Engineer: The target is an acyl-CoA thioesterase from Haloarculaceae: MPYESTWTIYAGDTDYSGRIYTPVVIDYVIRTLADFRTSVGFPDRRFETGPVVPPARHIDIEYLGAIRVDDELTIALTPTVGSTSVTHAFTGTVDGTVVVDGELTVVFIDTETEEPVPVPEDLVPALRSIAADAPET

The starting nanobody, numbered sequentially, is: EVQLVESGGGLVQPGGSLRLSCTASGMIPSYYWIGWYRQAPGNQRELAATIHVGGLTLYADSVKGRFTISRDKNTVYLQMNSLKPEDTAVYYCHLLDLSSRGGTRDYWGQGTQVTVSS

A model of the two together, with the target as the first chain:
Amino acid sequence: MPYESTWTIYAGDTDYSGRIYTPVVIDYVIRTLADFRTSVGFPDRRFETGPVVPPARHIDIEYLGAIRVDDELTIALTPTVGSTSVTHAFTGTVDGTVVVDGELTVVFIDTETEEPVPVPEDLVPALRSIAADAPET
Amino acid sequence: EVQLVESGGGLVQPGGSLRLSCTASGMIPSYYWIGWYRQAPGNQRELAATIHVGGLTLYADSVKGRFTISRDKNTVYLQMNSLKPEDTAVYYCHLLDLSSRGGTRDYWGQGTQVTVSS
Repeated sequence: MPYESTWTIYAGDTDYSGRIYTPVVIDYVIRTLADFRTSVGFPDRRFETGPVVPPARHIDIEYLGAIRVDDELTIALTPTVGSTSVTHAFTGTVDGTVVVDGELTVVFIDTETEEPVPVPEDLVPALRSIAADAPET
Repeated sequence: EVQLVESGGGLVQPGGSLRLSCTASGMIPSYYWIGWYRQAPGNQRELAATIHVGGLTLYADSVKGRFTISRDKNTVYLQMNSLKPEDTAVYYCHLLDLSSRGGTRDYWGQGTQVTVSS
């Protein structure tokens, strides 16, 4: 099952024309990812003091429908676990209609050398439990 | 309260390059995107490129491969290469503050004209 979080769209999330800013959608995707990690023992503070950080390095996004003030945007994440990276396919839905989809890729980096390192061993099982090829009920 | 100061616009021939800069000052938030939106005459203002405080970048499809956004502390740069007449627009520096619960704040620079003319 994918991990999901739902976000209420506020007036400050939209530009003068009433269109949501693309970076706001990206922010909600990143916050959903942070919520998942927190739920499995990897809150952001765990990375702040550690030798490894997971910066987002790439995003692709496609708008498929309108997102308006007071909408409930549900972001769903489906990861694919690489050796040093995780690619999170995401969809955003409003009232059951897909309005946005894309991918967010994070890379795990050693903070001193800035070289890619393996995905933390104890995070991999949690990521695979919500992956596209995870066993279904 | 964020102030944005832009520079680097101008007139250039097709195929040329320009480098825009924007310096943010004041009460700079801890979590934000900063970059450029552009507006050609008669058109809606549209995203050109923006960068997250954590380094993630986002580009309009029309500029991918030609524009590069980068940030050094409170200054953001847009390197625009292989410029085309359709890149002619006013480029506005934009900071989107995402630190506040319940809303976002956006701040705009004064705009700088980029004209690509043969």

Analyst: Every structure and effect on binding here is computed, not measured.

Engineer: In CDR3, L98 packs against target D27, and R101 sits near the like-charged target R31. Would L98I with R101P hurt binding?

Analyst: Yes, predicted binding suffers. I98 still meets D27, and P101 rests against R31. Removing a charge repulsion should help, so the contacts don't explain the loss.

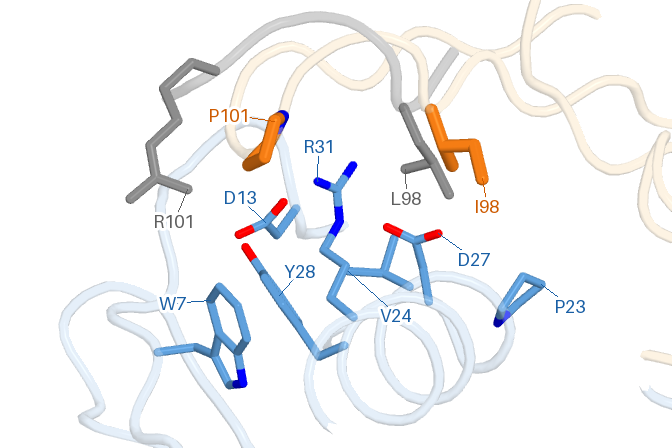
L98I and R101P near target D27 and R31, with old side chains gray, new ones orange and target residues blue. Dashes in these pictures mark polar contacts in a single prediction; some don't hold up in repeat predictions, and the text doesn't count them.

Engineer: L56 in CDR2 covers target A56 through I59. In CDR3, G102 grazes target Y10, while T104 and D106 hydrogen-bond to target G12 and Y21. Is L56V, G102Y, T104H and D106K better or worse?

Analyst: Far worse in the prediction, with no reliable placement. Several contacts are disturbed together, so the cause is unclear.

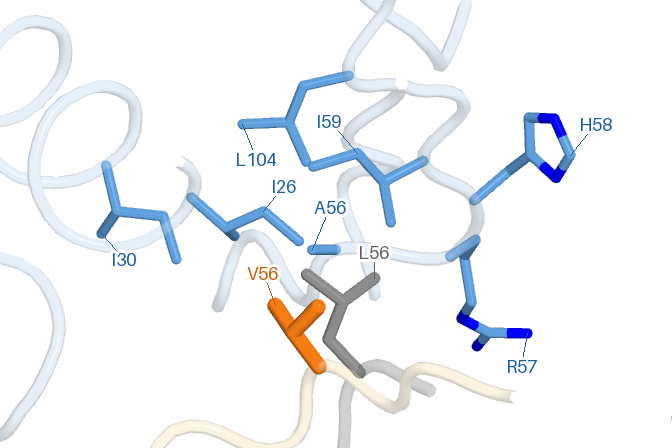
L56V beside target A56 through I59.

Engineer: S100 in CDR3 has no steady contact. Is S100K tolerated without losing affinity?

Analyst: Yes, predicted affinity is about unchanged. K100 only brushes target Y10, which gains a hydrogen bond from binder R105. The starting design remains the incumbent.

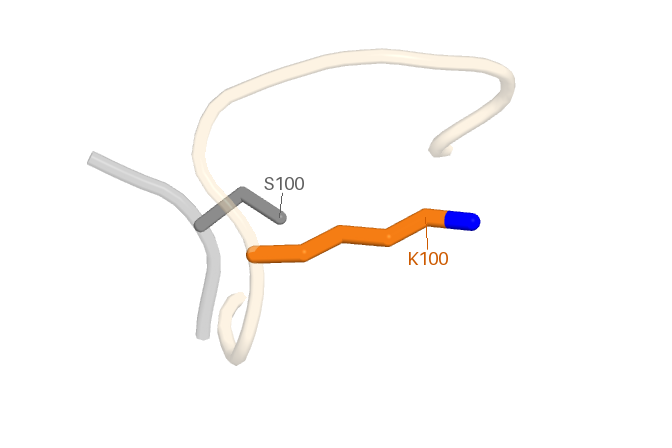
S100K, with no target residue close enough to draw.

Engineer: W33 in CDR1 packs against target P23 and I26, and G54 in CDR2 has no steady partner. How would a variant with W33F, G54D, R101P and D106H compare?

Analyst: Predicted affinity is higher, making this the incumbent. F33 keeps both contacts, D54 forms a backbone hydrogen bond with target R57, and H106 lies against target Y21 while bonding to target G12's backbone. P101 meets target R31, which gains a backbone bond with L98, though binder H94 and L96 leave Y21. The added bonds and relieved repulsion may help, but no mutation is isolated.

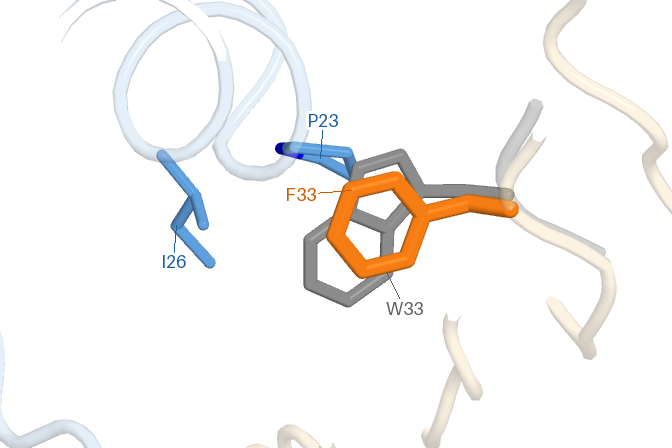
W33F beside target P23 and I26.

Engineer: D54 bonds to target R57, L58 touches target T22 and I26, L96 meets target P23, and T104 skims target G12 and D13. Would D54Y, L58F, L96R and T104V weaken binding?

Analyst: Yes, greatly, by prediction, and the pose is uncertain. Arginine may suit the nonpolar spot at P23 poorly.

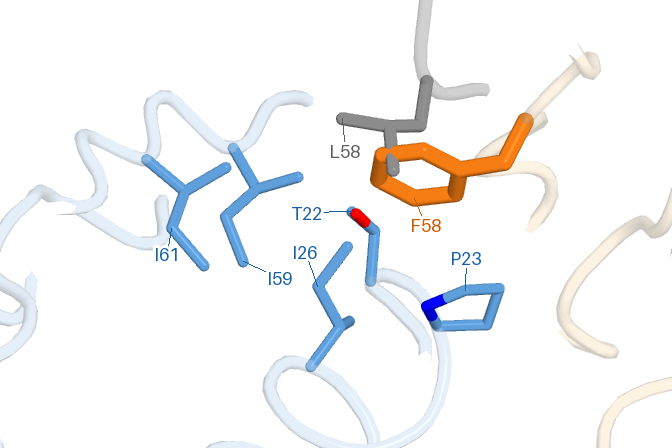
L58F near target T22, I26 and I59.

Engineer: F33 and L96 share target P23, L56 covers the target strand around H58, and L98 contacts target D27 and R31. Better or worse with F33L, L56Y, L96V and L98M?

Analyst: Much worse, as modelled, with no dependable pose. These residues stay largely hydrophobic, which suggests shape matters too.

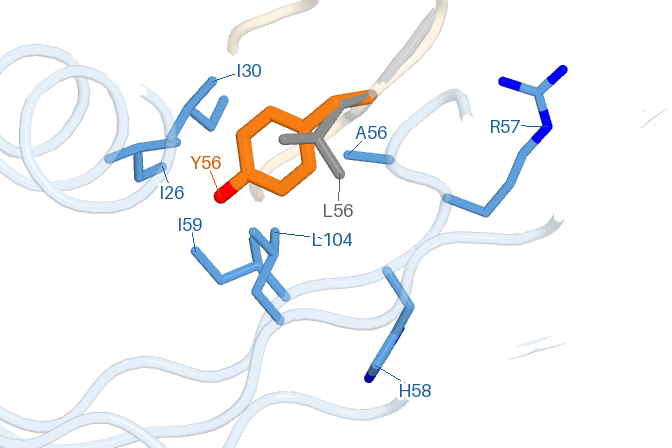
L56Y, laid onto the incumbent's pose, near target A56 through I59.

Engineer: Is L98I alone tolerated, at that contact with target D27 and R31?

Analyst: Yes, computed affinity holds steady. I98 preserves the packing and backbone bond, and P101 also reaches target W7. The isomers seem interchangeable here, and the incumbent keeps leucine.

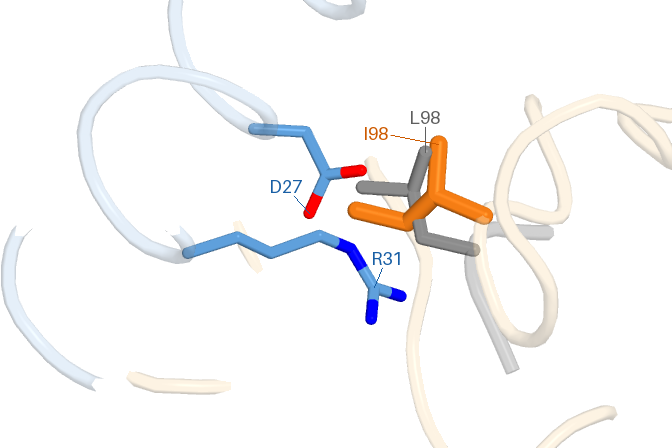
L98I beside target D27 and R31.

Engineer: S100 still lacks a partner. How would S100K compare on this incumbent?

Analyst: Expected affinity is comparable, so serine stays. The lysine merely grazes target R31, probably remaining mostly in solvent.

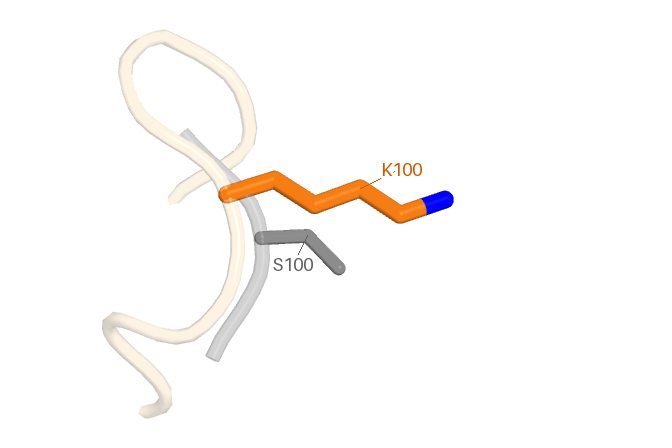
S100K, without any target residue near enough to show.

Engineer: F33 and, faintly, T50 touch target P23, L98 meets target D27, and H106 bridges target G12 and Y21. Would F33M, T50Y, L98N and H106L hurt?

Analyst: Yes, predicted binding falls sharply. N98 and binder H52 hydrogen-bond to D27, and Y50 packs against P23. However, M33 leaves target I26, L106 cannot bond to G12, and L58 and P101 lose packing. Those losses plausibly outweigh the new bonds.

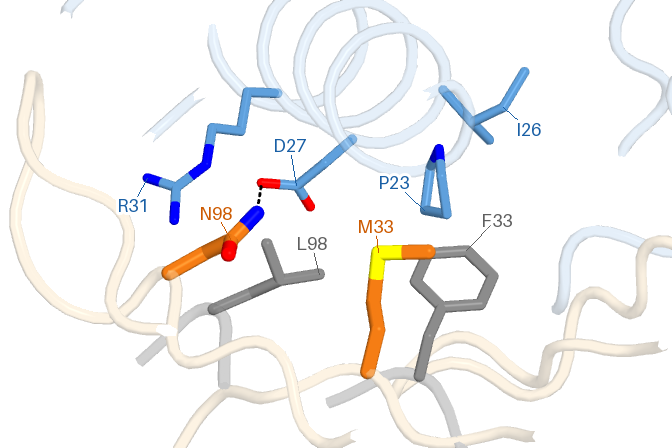
L98N and F33M near target P23, I26, D27 and R31.

Engineer: T50 skims target P23, D54 and L56 hold the target strand, and L98 meets target D27. Better or worse with T50V, D54H, L56H and L98N?

Analyst: The prediction is far worse, without a trustworthy pose. Making two packing leucines polar may be costly.

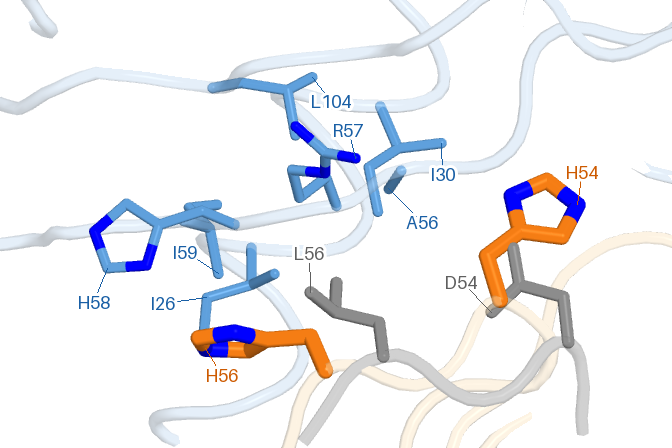
L56H and D54H near target A56 through I59.

Engineer: G102 grazes target Y10, and H106 contacts target G12 and Y21. Are G102I and H106V tolerated?

Analyst: No, much predicted affinity is lost, and the placement is unresolved. Valine cannot make histidine's hydrogen bond, and replacing glycine may strain the loop.

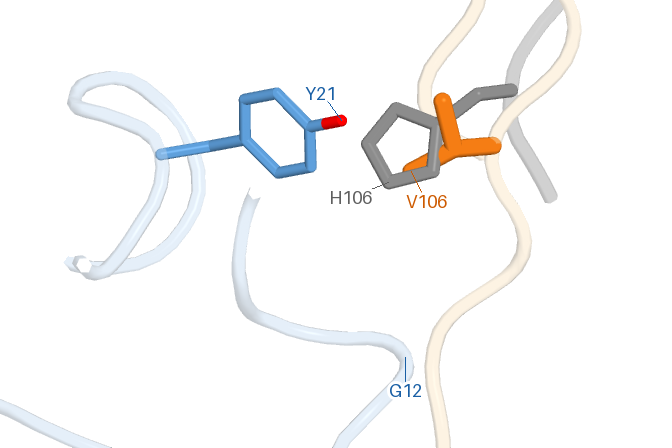
H106V beside target G12 and Y21.

Engineer: Y31 in CDR1 now has no steady contact, D54 and L56 hold the target strand, and P101 touches target R31. How would Y31N, D54Q, L56I and P101A compare?

Analyst: Modelled affinity is far lower. N31 bonds to target D27, but Q54 loses the target R57 bond, I56 keeps only target A56 and I59, and A101 disengages. The thinner interface is the likely reason.

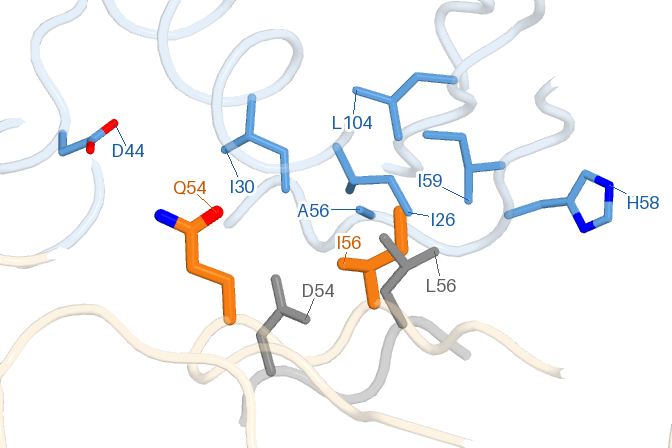
L56I and D54Q near target I30, A56 and I59.

Engineer: With Y31 unengaged and H106 at target G12 and Y21, would Y31I and H106D weaken binding?

Analyst: Yes, the prediction is weaker. I31 finds no partner. D106 bonds to Y21 and L96 returns there, but histidine's packing and G12 bond disappear, which may account for the drop.

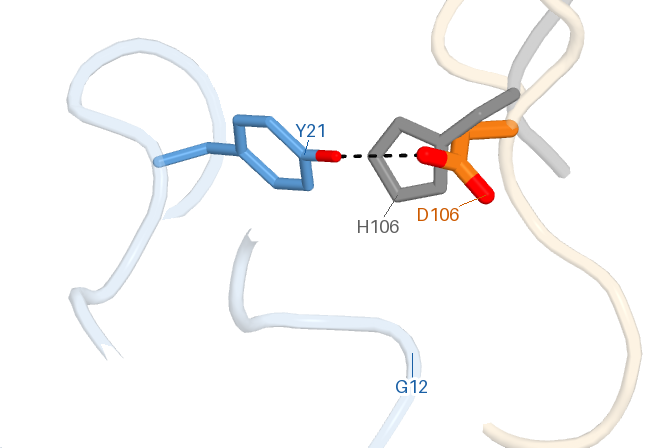
H106D beside target G12 and Y21.

Engineer: L56 covers the target strand, T57 brushes target I59, L58 meets target T22 and I26, and H106 bonds to target G12. Better or worse with L56Y, T57A, L58Y and H106D?

Analyst: Far worse computationally, with no settled pose. Two tyrosines may crowd the surface that CDR2 covers.

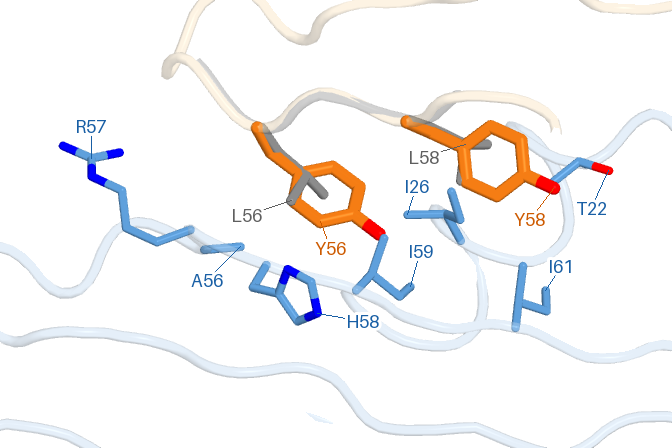
L56Y and L58Y, laid onto the incumbent's pose, near target T22, I26 and I59.

Engineer: Is Y31K tolerated, at that unengaged CDR1 position?

Analyst: Yes, and predicted affinity improves, giving a new incumbent. K31 forms a salt bridge with target D27, apparently outweighing the positive charge of nearby target R31. Binder Q44 also gains a hydrogen bond to target R19.

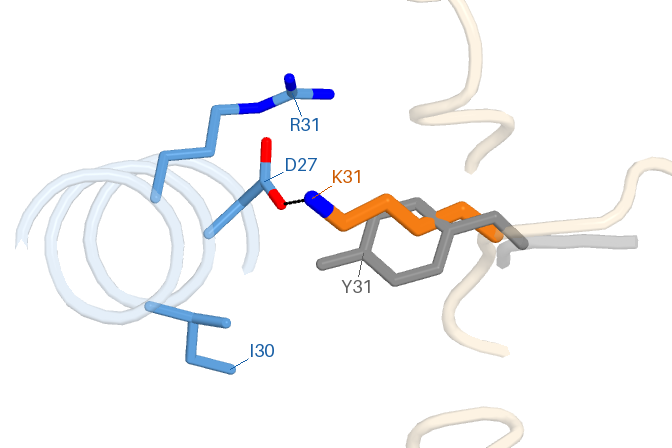
Y31K near target D27, I30 and R31.

Engineer: G55 grazes target R57, T57 has no steady contact, L58 meets target T22 and I26, and T104 now bonds to target G12 and D13. How would G55L, T57N, L58F and T104D compare?

Analyst: Expected affinity is lower. F58 additionally reaches target I59 and I61, and binder R105 pairs with D13. But D104 disengages, perhaps repelled by D13, and K31's salt bridge and D54's backbone bond vanish, probably cancelling those gains.

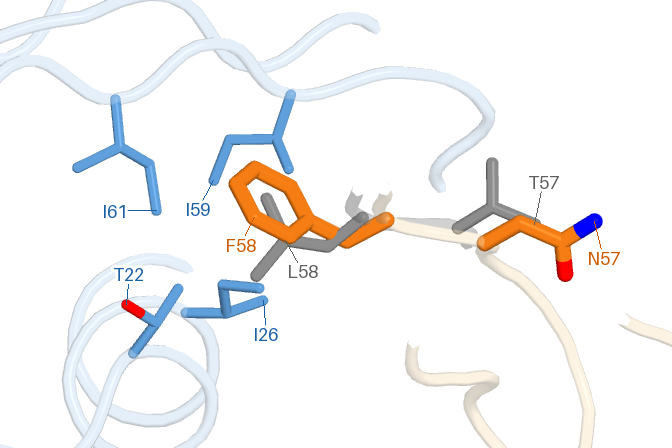
L58F and T57N near target T22, I26, I59 and I61.

Engineer: H52 in CDR2 lacks a steady partner, and S99 in CDR3 skims target R31. Would H52N with S99T hurt binding?

Analyst: No, predicted binding improves, and both carry forward. N52 brushes target I30, T99 forms a backbone hydrogen bond with target R31, and binder K31 packs against that arginine. A closer fit there may explain it, though either mutation could be responsible.

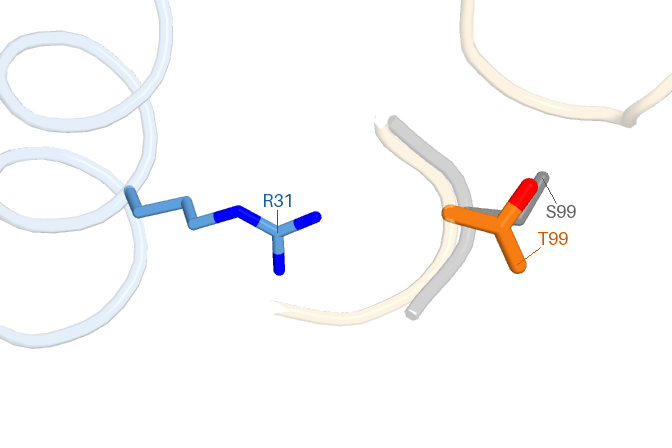
S99T beside target R31.

Engineer: D54 bonds to target R57, L98 meets target D27, P101 touches target W7 and R31, and G102 skims target Y10 and Y28. Better or worse with D54T, L98S, P101A and G102A?

Analyst: Much worse, as predicted. T54 keeps the backbone bond and S98 bonds to D27, but neither alanine makes steady contact, and K31 trades D27 for target D44. Smaller side chains at 98 and 101 probably loosen the fit.

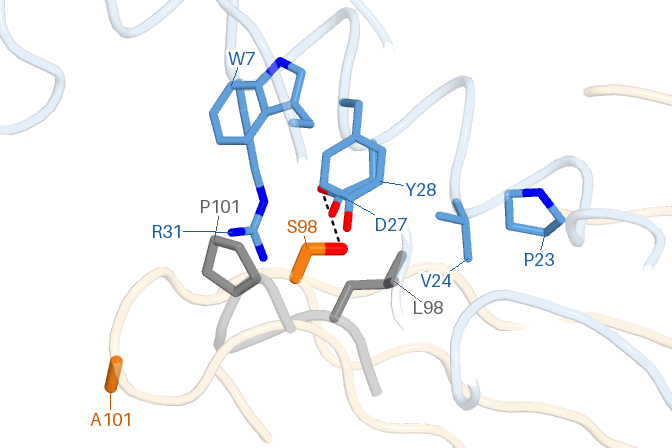
L98S and P101A near target W7, D27 and R31.

Engineer: Which design is best overall?

Analyst: The one carrying Y31K, W33F, H52N, G54D, S99T, R101P and D106H, predicted to bind far better than the start, with a confident interface: EVQLVESGGGLVQPGGSLRLSCTASGMIPSKYFIGWYRQAPGNQRELAATINVDGLTLYADSVKGRFTISRDKNTVYLQMNSLKPEDTAVYYCHLLDLTSPGGTRHYWGQGTQVTVSS

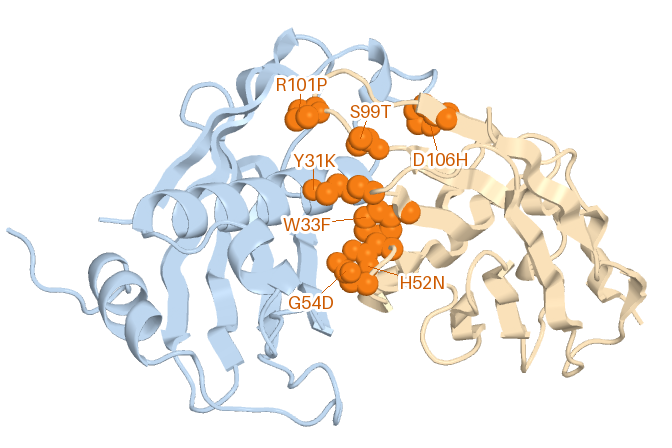
The final complex, target pale blue and binder pale orange, with changed side chains as orange spheres.

Engineer: What does this target want from a binder?

Analyst: The predictions favor a hydrophobic center: binder F33, L58 and L96 over the target helix around P23, with L56 on the neighboring strand and Y37 against target Y21. Lysine at binder 31, pairing with target D27, is the clearest single gain. Position 98 takes leucine or isoleucine, and P101 fits against target W7 and R31. Backbone bonds involving D54, L98 and T99 secure the edges, while T104 and H106 offer hydrogen bonds around target G12 and D13.

They disfavor replacing L56, D54 or H106, aromatics at 58, small polar residues at 98 and alanine at 101, although those changes were only seen alongside others.